User: The target is an archaeal dephospho-CoA kinase.

Target sequence: MSNFLASIIIGLTGKNAAGKGTVARILSQNKFIYHSLSDSLRDELKVLGKDETRENLIDIGNKLRIEGGPSVLADKMISKLNSTGNHIVDSIRNPFEVNSLRENFPLNKFILISVDADARLRYDRLCSRGRIGDSDSWKSFVDQEKQEENNNDPNKQQLSKTMSMADYSIDNSGSLEDLESQVQKILSNL

Starting minibinder sequence: SMSIEELFDSLLEELESAKREILAQLRAAGAAGDEAEVRRLYRELAAVNEAIISLKIARRRWRRQQ

Predicted starting complex, target first:
């Protein structure tokens, strides 16, 4: 895929607080144009005249998937992705979204990257970002992630299965320099 | 006669068939290096996908009322 029609689309998936945002920043510095499946949620809230709150984003996302199918957010992304340039599609959390992106961009090289980090480190990052309530212990964090990863509802997030579909895996348990090296190594293989 | 449920399903099948044809044409235009045709076909693909989404939503809402 070497002519100008062969743009690269990098999909990002990964565990909470693993560092997908940092990977996206590094890719953006390499001229990738950032998009998120959440953009479709924000667009729909604008159409409905609703404020962009966390609760409204969750509600509209669930409604859209129930009404339009489990890949609907990815399907809506098609109109936002120009065939030129390199693109990031962030916030992929469902296998149907991966399949939709692969099917609808046959001339692009679609690469799914999973971003993970040590569970203890991810827990520590969540603690430092916000206040954790009395029920938010290490055990509670681990149990909640296991439940979210084993969801069988096609219209909900299926993070473990989505991550297993990745073409490349990044471990963000080390330094920023290690992370940058992993991203550059992936880019050199494209 | 065709029920409303059967009509939704028939229209969706036609749109999905058109989508498969557009994807095949995209592969051919890409192999030919025809940039203008690729851009045109991606616009058509986007329109077909929007139609499919809208029709699925309409079918779901109709089913909920039954």
């Amino acid at each position: 895929m070497s002519n100008f029609l062969a743009s690269i689309i990098i999909g990002l998936t990964g565990k909470n607080a693993a560092g997908k945002g940092t990977v996206a920043r590094i890719l953006s510095q390499n001229k990738f144009i950032y998009h998120s499946l959440s953009d479709s949620l924000r667009d729909e809230l604008k159409v409905l005249g609703k404020d962009e709150t966390r609760e409204n984003l969750i509600d509209i996302g669930n409604k859209l998937r129930i009404e339009g199918g489990p890949s609907v957010l990815a399907d809506k992304m098609i109109s936002k992705l120009n065939s030129t340039g390199n693109h990031i599609v962030d916030s992929i959390r469902n296998p149907f979204e991966v399949n939709s992106l692969r099917e609808n961009f046959p001339l692009n090289k679609f690469i799914l990257i999973s971003v993970d980090a040590d569970a203890r480190l991810r827990y520590d990052r969540l603690c430092s970002r916000g206040r954790i309530g009395d029920s938010d212990s290490w055990k509670s964090f681990v149990d909640q992630e296991k439940q979210e990863e084993n969801n069988n509802d096609p219209n909900k997030q299926q993070l473990s299965k989505t991550m297993s579909m990745a073409d490349y895996s990044i471990d963000n348990s080390g330094s920023l320099e290690d992370l940058e090296s992993q991203v550059q190594k992936i880019l050199s293989n494209l | 006669s065709m029920s409303i449920e059967e009509l939704f399903d028939s229209l969706l099948e036609e749109l999905e068939s058109a989508k498969r044809e557009i994807l095949a044409q995209l592969r051919a235009a890409g192999a030919a290096g025809d940039e203008a045709e690729v851009r045109r076909l991606y616009r058509e693909l986007a329109a077909v996908n929007e139609a499919i989404i809208s029709l699925k939503i309409a079918r779901r809402r109709w089913r909920r009322q039954q």

Advisor: All structures here are computer models, and the effects on binding are predicted from them rather than measured.

User: The first trial makes L26A/R64H in the binder. What happens?

Advisor: The modelled interface deteriorates, and the starting design remains the running best. Leu26, in the binder's first helix, originally rests against Pro106 in a target loop, while Arg64, near the end of the second helix, only grazes target Glu67. The variant cannot be placed reliably on the target, so its contacts are unknown and this trial cannot separate the two mutations.

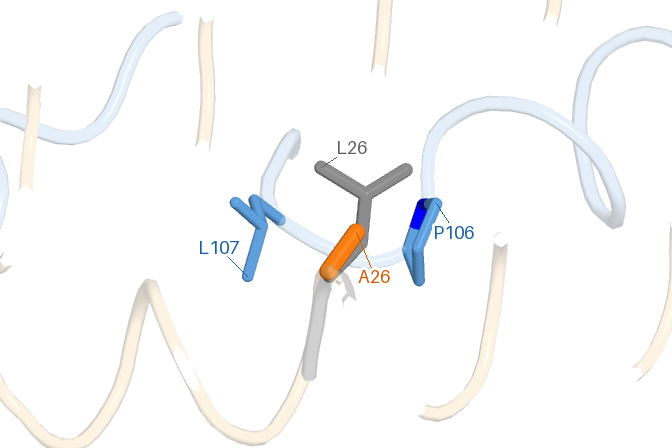
L26A beside target Pro106 and Leu107, with the old side chain in gray, the new one in orange and target residues in blue, as in all the close-ups. Here and below, any dashes link polar atoms that lie close in one sampled model; the description keeps to bonds found in a majority of the models.

User: What about L26A alone?

Advisor: It is predicted to be deleterious and is dropped. Again no dependable arrangement emerges, so shortening Leu26 is enough to unsettle the model. Alanine may be too small to cover target Pro106, or it may give the binder's own helices less support.

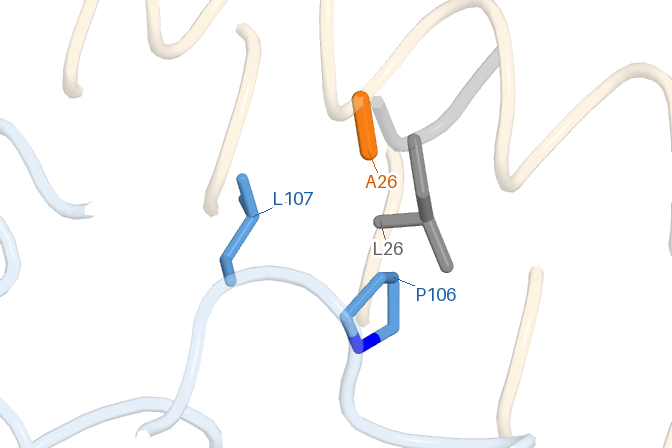
L26A with target Pro106 and Leu107.

User: How does Y42R/N49Y fare?

Advisor: The calculation disfavors it, and the starting design stays. Both positions lie in the second helix. Binder Tyr42 sits against target Ser83 and hydrogen-bonds to Asn108, while binder Asn49 touches target Ile78 and hydrogen-bonds to Asn104. Trading a ring for a flexible charge, and a small amide for a bulky ring, could disrupt either site, but the variant's placement is too uncertain to tell.

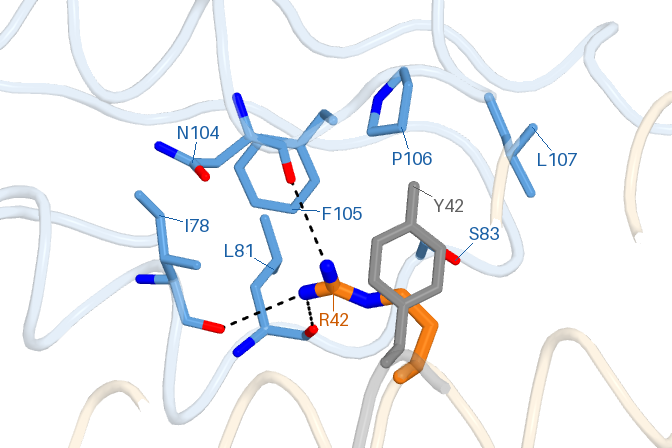
Y42R amid target residues including Ile78, Ser83, Asn104 and Phe105.

User: And G30H?

Advisor: The modelled interface gets worse, so the mutation is left behind. Gly30, late in the first helix, only skims target Asn3 and Leu107, whereas histidine lies against Phe4 and Leu107. Binder Leu45 also gains target Ile78. However, binder Leu26 leaves Pro106, and the hydrogen bonds made by binder Tyr42 and Asn49 disappear. The ring seems to find its contacts at the expense of the fit elsewhere.

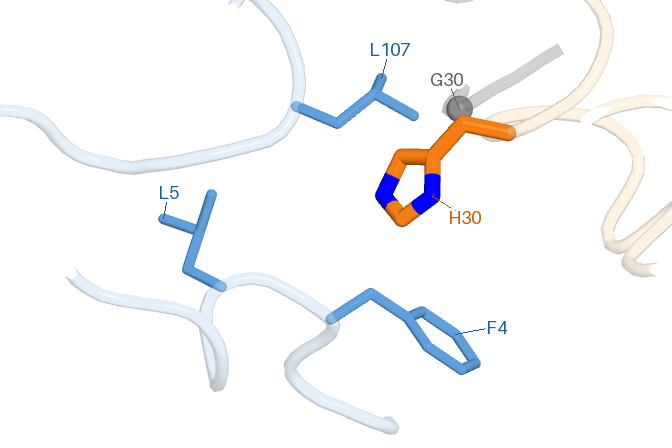
G30H with target Phe4, Leu5 and Leu107.

User: What does E50N do?

Advisor: It is predicted to be neutral and is not carried forward. Glu50, in the second helix, just brushes target Ser79, and asparagine finds no lasting partner. The negative charge apparently contributes little here.

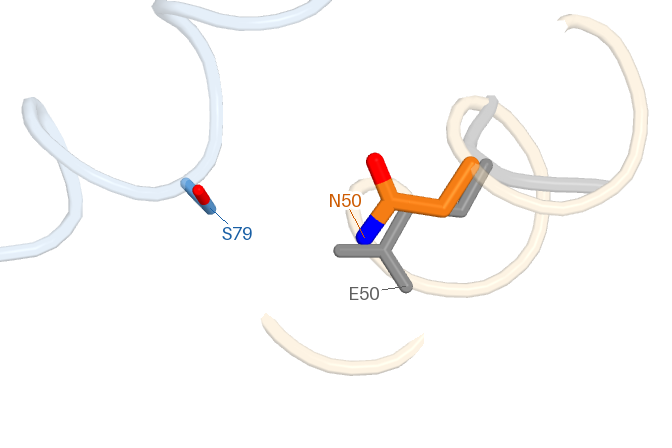
E50N with target Ser79.

User: What about G33E?

Advisor: The modelled interface is essentially unchanged, and the starting design stays. Gly33, in the loop between the binder's helices, has no consistent contact with the target. Glutamate reaches only the fringe of target Met1 and Leu5, whose nonpolar side chains offer its charge no partner.

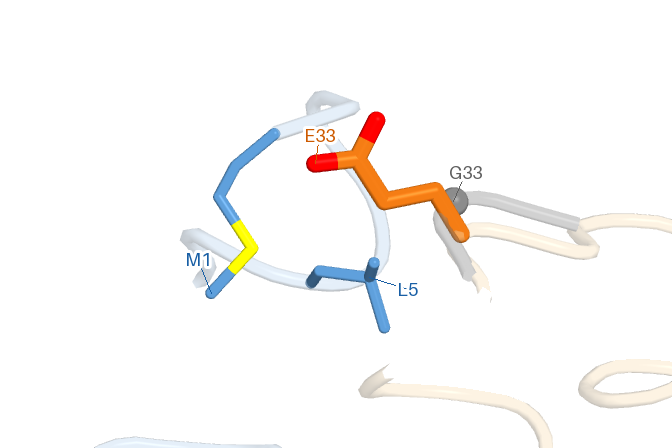
G33E with target Met1 and Leu5.

User: How does G30I turn out?

Advisor: The modelled interface improves, making this the running best. Isoleucine turns glycine's glancing contact with target Leu107 into close packing. Elsewhere, binder Arg39 meets target Phe4, Tyr42 meets Asn82, and Leu23 moves from Pro106 to Glu103. Binder Lys19 loses its hydrogen bond to Asn104, and Val38 leaves Leu107. A branched hydrocarbon plausibly suits the target's leucine better than the polar histidine ring does, and it may also steady the helix relative to glycine.

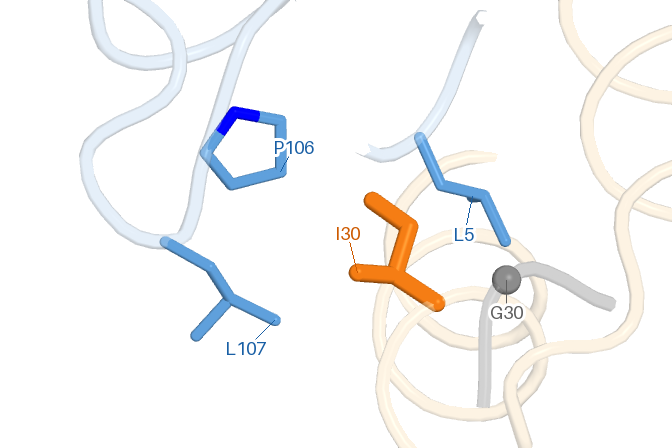
G30I with target Leu5, Pro106 and Leu107.

User: What follows from adding L45N/N49H?

Advisor: The calculation strongly favors the pair, and both mutations join Ile30 in the running best. In the middle of the second helix, Leu45 lies against the polar target residue Asn104, and Asn49 hydrogen-bonds to it. Now Asn45 supplies that bond, while His49 hydrogen-bonds to target Asp75 and nestles against Asp75 and Ile78.

Binder Lys19 regains its bond to Asn104, Ile30 adds target Lys109, and Ile57 adds Gly68. Against this, binder Val38 and Arg39 leave Phe4, and Tyr42 loses a bond to the Asn104 backbone. The likely advantage is that both Asn104 and Asp75 get polar partners, although neither mutation can be credited separately.

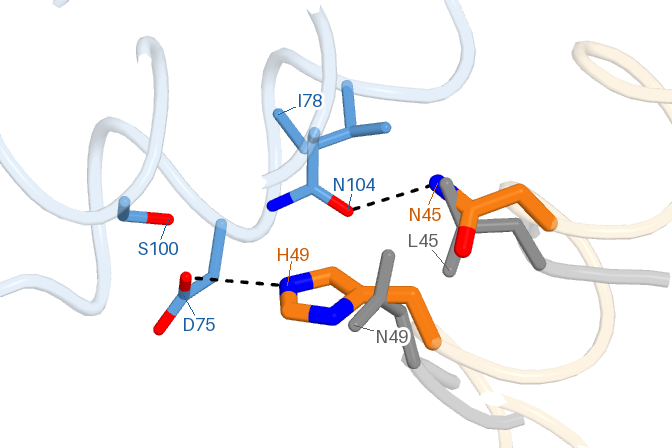
N49H and L45N with target Asp75, Ile78, Ser100 and Asn104.

User: What is the prediction for I30Q/E35I?

Advisor: The pair is expected to be deleterious, so the running best stands. Binder Ile30 now spans target Pro106, Leu107 and Lys109, but glutamine keeps only Leu107. Early in the second helix, swapping Glu35 for isoleucine moves that contact from target Leu5 to Phe4. Binder Tyr42 and His49 gain Lys109 and Asn104 respectively, while Leu23 loses Glu103, Arg27 loses Pro106 and Tyr42 loses Asn82. A polar amide may cover the loop less well, though either mutation could be responsible.

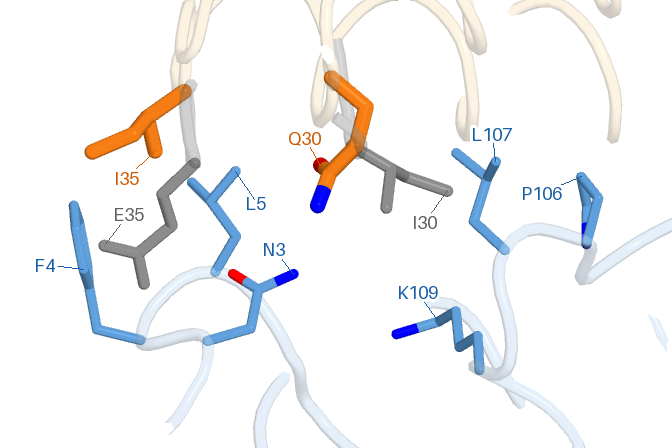
I30Q and E35I with target Phe4, Leu5, Pro106, Leu107 and Lys109.

User: And A31I/E35H?

Advisor: The calculation shows no clear preference, and neither mutation is kept. Beside binder Ile30, Ala31 only edges toward target Leu107, and isoleucine settles against it. Meanwhile, His35 gives up the contact that Glu35 makes with target Leu5. The gain and loss may cancel, or both may be minor.

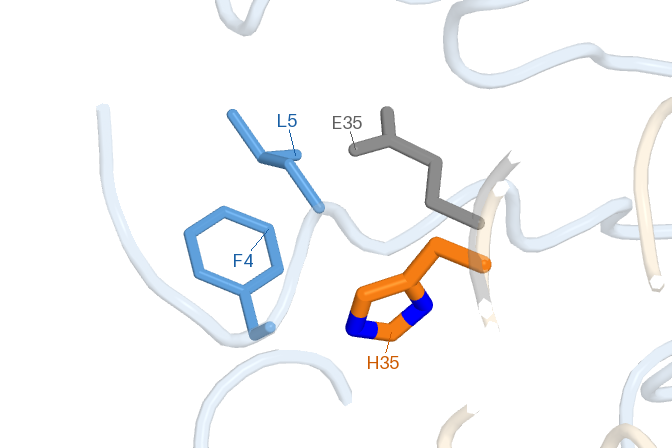
E35H with target Phe4 and Leu5.

User: How about I30F/I57V?

Advisor: The modelled interface deteriorates sharply, and both are discarded. Binder Phe30 keeps target Leu107 but trades Pro106 and Lys109 for Met1 and Leu5. Late in the second helix, Ile57 touches target Glu67 and Gly68, while the shorter valine reaches only Glu67. Binder Leu23, Arg27 and Tyr42 lose the same contacts as with I30Q/E35I. As with histidine, a ring at position 30 may pull the fit away from the target loop, but the valine could share the blame.

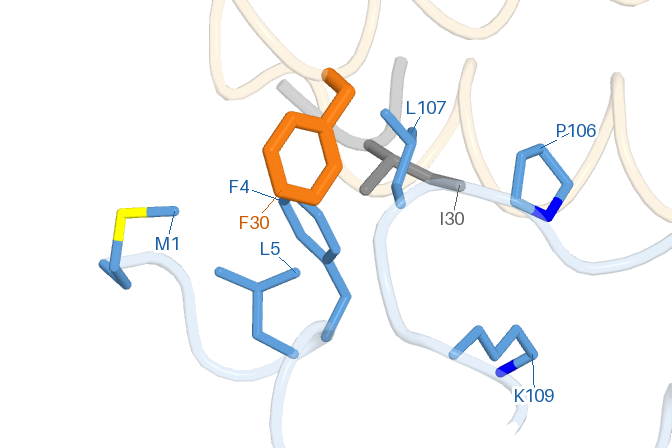
I30F with target Met1, Leu5, Pro106, Leu107 and Lys109.

User: What happens with I53F/I57S?

Advisor: It is disfavored by the calculation, leaving the running best as it is. In the second helix, Ile53 rests on target Asp75, whereas phenylalanine lies across Gly68, Val72 and Lys76. Binder Ser57 replaces isoleucine's packing with a hydrogen bond to the target's Glu67 backbone.

Farther away, binder Glu35, Val38 and Arg39 gain contacts around target Phe4 and Leu5, but Ile30 loses Pro106 and Lys109, and Tyr42 loses Asn82. Those losses may outweigh the gains, though the contacts alone do not settle it.

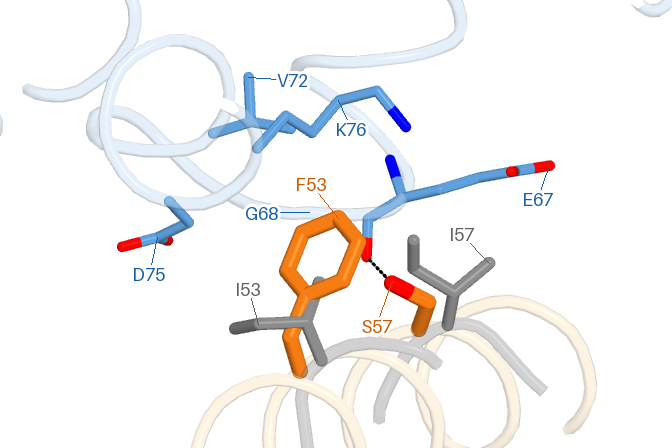
I53F and I57S with target Glu67, Gly68, Val72, Asp75 and Lys76.

User: Does R64E make a difference?

Advisor: It is predicted to be about neutral and is not adopted. Binder Arg64 makes only marginal contact with target Ile66 and Glu67, and glutamate just grazes Ile66. Binder Arg60 also loses its hydrogen bond to the Glu67 backbone. The charge reversal is probably tolerated because position 64 sits at the rim in this arrangement.

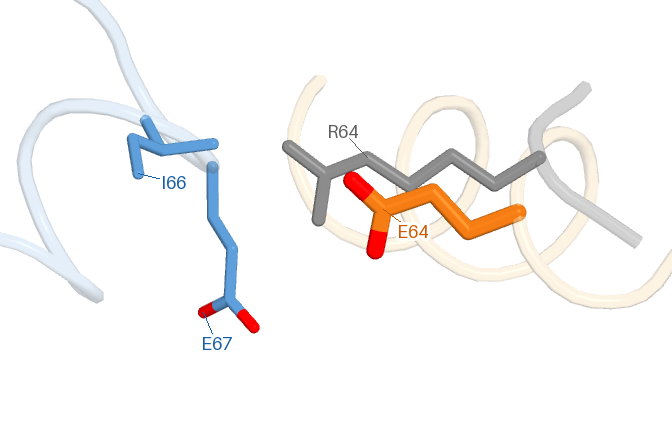
R64E with target Ile66 and Glu67.

User: What about A46M/R60F?

Advisor: The pair is predicted to be beneficial and enters the running best, with the binder shifting on the target. Midway along the second helix, Ala46 touches target Ser79, whereas methionine reaches Ile78, Asn82, Asn104 and Phe105. Toward the helix end, Arg60 lies against target Glu67 and hydrogen-bonds to the backbone of Ile66 and Glu67. Phenylalanine gives up those bonds and packs against target Ile60, Lys63, Leu64 and Glu67.

Binder Tyr42 gains target Phe4, Pro106 and a hydrogen bond to Asn82, while binder Leu26 and Arg27 leave Pro106 and Ile30 leaves Lys109. Both new side chains appear to cover nonpolar surface, but their separate contributions are unknown.

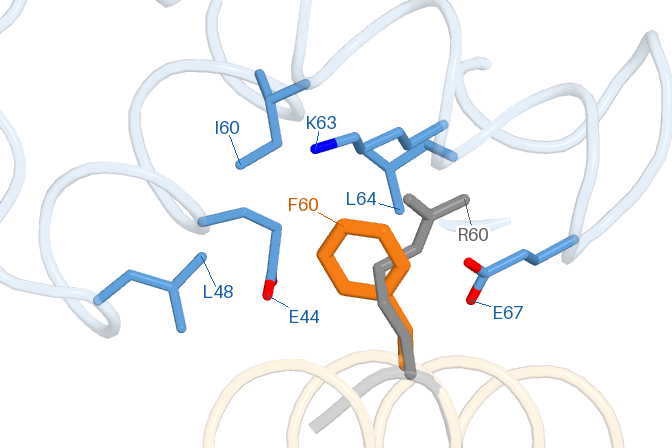
R60F with target Ile60, Lys63, Leu64 and Glu67, the old binder superimposed on the new arrangement.

User: How does K19Y/M46S fare?

Advisor: The modelled interface becomes much worse, so Lys19 and Met46 stay. Lys19, in the first helix, hydrogen-bonds to target Asn104, and serine is too short to replace methionine's reach across Ile78 and Phe105. Disturbing both around Asn104 is a plausible cause, but the variant has no trustworthy placement to confirm it.

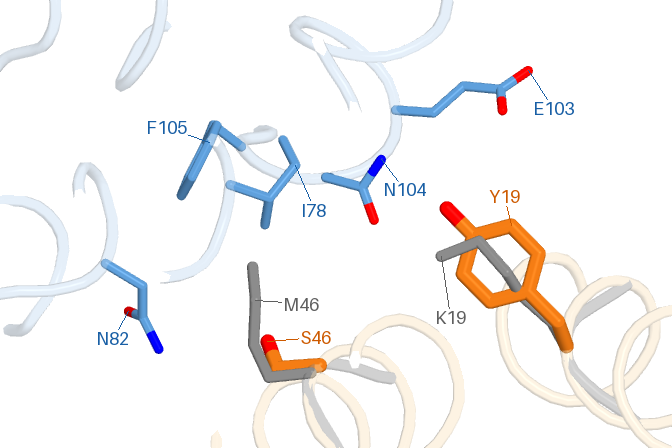
M46S and K19Y with target Ile78, Asn82, Glu103, Asn104 and Phe105, the variant superimposed on the earlier design's arrangement.

User: And R63K?

Advisor: The modelled interface holds about level, and the running best keeps its arginine. Near the end of the second helix, Arg63 lies against target Glu67 and forms a salt bridge with it. Lysine retains the charge but makes only faint contact, suggesting that this particular bridge adds little.

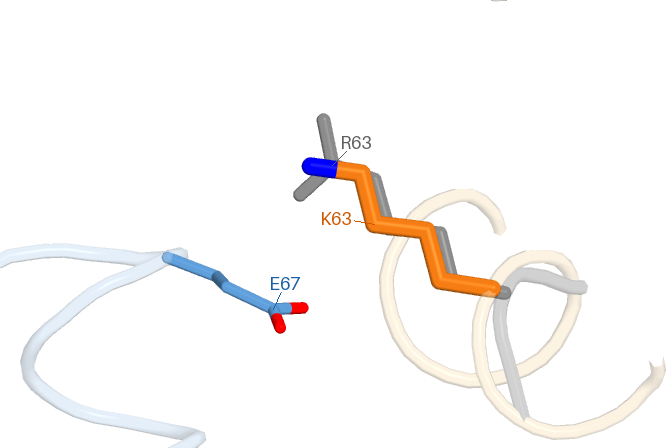
R63K with target Glu67.

User: What does K19F/F60Y do?

Advisor: The calculation strongly disfavors it, and it is set aside. Phenylalanine cannot make binder Lys19's hydrogen bond to target Asn104, and Tyr60 adds a hydroxyl to a ring that sits against target Ile60 and Leu64. No convincing arrangement emerges, so the cause is uncertain. Both variants with an aromatic residue at position 19 fare badly, but each carries another mutation.

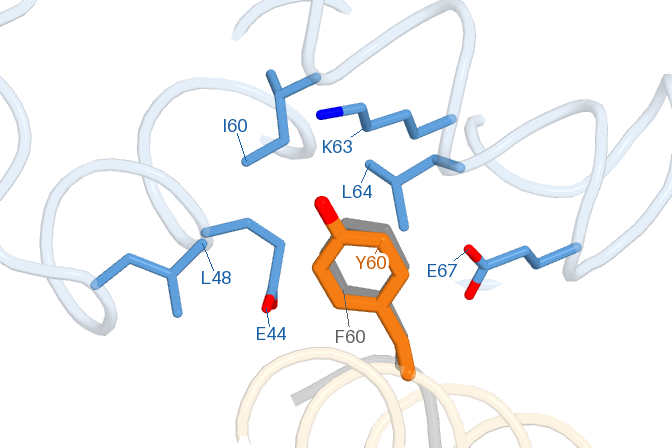
F60Y with target Ile60, Lys63, Leu64 and Glu67, the variant superimposed on the earlier design's arrangement.

User: What about R61E?

Advisor: It is predicted to be deleterious, so Arg61 stays. Next to Phe60 in the binder, this arginine forms a salt bridge with target Glu44 and leans on Val47, despite the nearby positive Lys76. Glutamate loses both contacts and puts a negative charge near Glu44. Binder Ile57 also leaves Lys76, and Arg64 loses its salt bridge to Glu67. Turning attraction into repulsion probably loosens this end of the helix.

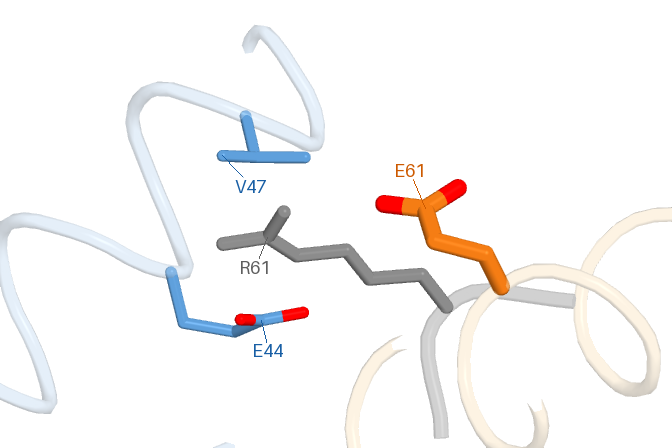
R61E with target Glu44 and Val47.

User: Which design is best overall, and what does this target want from a binder?

Advisor: The best carries G30I/L45N/A46M/N49H/R60F. Its predicted interface is confidently modelled and far better than that of the starting design.

Final sequence: SMSIEELFDSLLEELESAKREILAQLRAAIAAGDEAEVRRLYRENMAVHEAIISLKIARFRWRRQQ

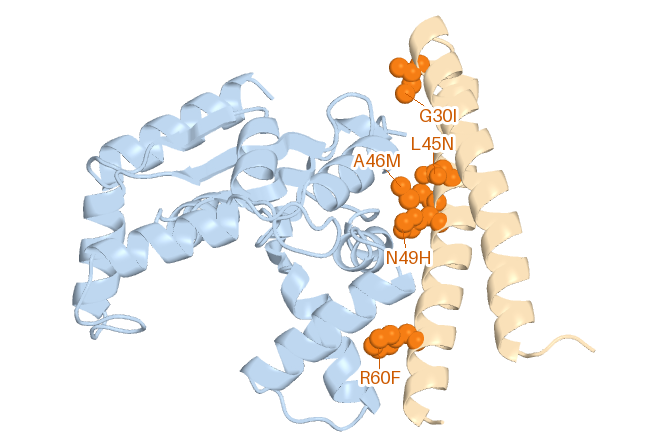
The whole final complex, with the target in pale blue, the binder in pale orange and side chains that differ from the start as orange spheres.

The predictions favor a second helix that carries most of the interface, helped by a branched nonpolar residue, Ile30, against target Pro106 and Leu107. In the center, they favor polar partners: binder Lys19 and Asn45 for target Asn104, and His49 for Asp75, whose backbone it bonds to in the final model. Around these, binder Tyr42 offers a ring and a hydrogen bond at target Asn82, and Met46 a long nonpolar chain against Ile78 and Phe105. Farther along, binder Ile53 and Ile57 rest on target Lys76, Phe60 covers target Ile60 and Leu64, and Arg61 supplies a positive charge for Glu44. The evidence for Asn45 with His49, and for Met46 with Phe60, comes from paired mutations.

The calculation argues against histidine at binder position 30, a negative charge at 61 and, at least in the starting design, alanine at 26. Less certainly, because other mutations accompany them, it disfavors aromatic residues at 19, glutamine or phenylalanine at 30, and smaller side chains at 46 or 57. The substitutions tried singly at 33, 50, 63 and 64 make little predicted difference in the designs that carry them.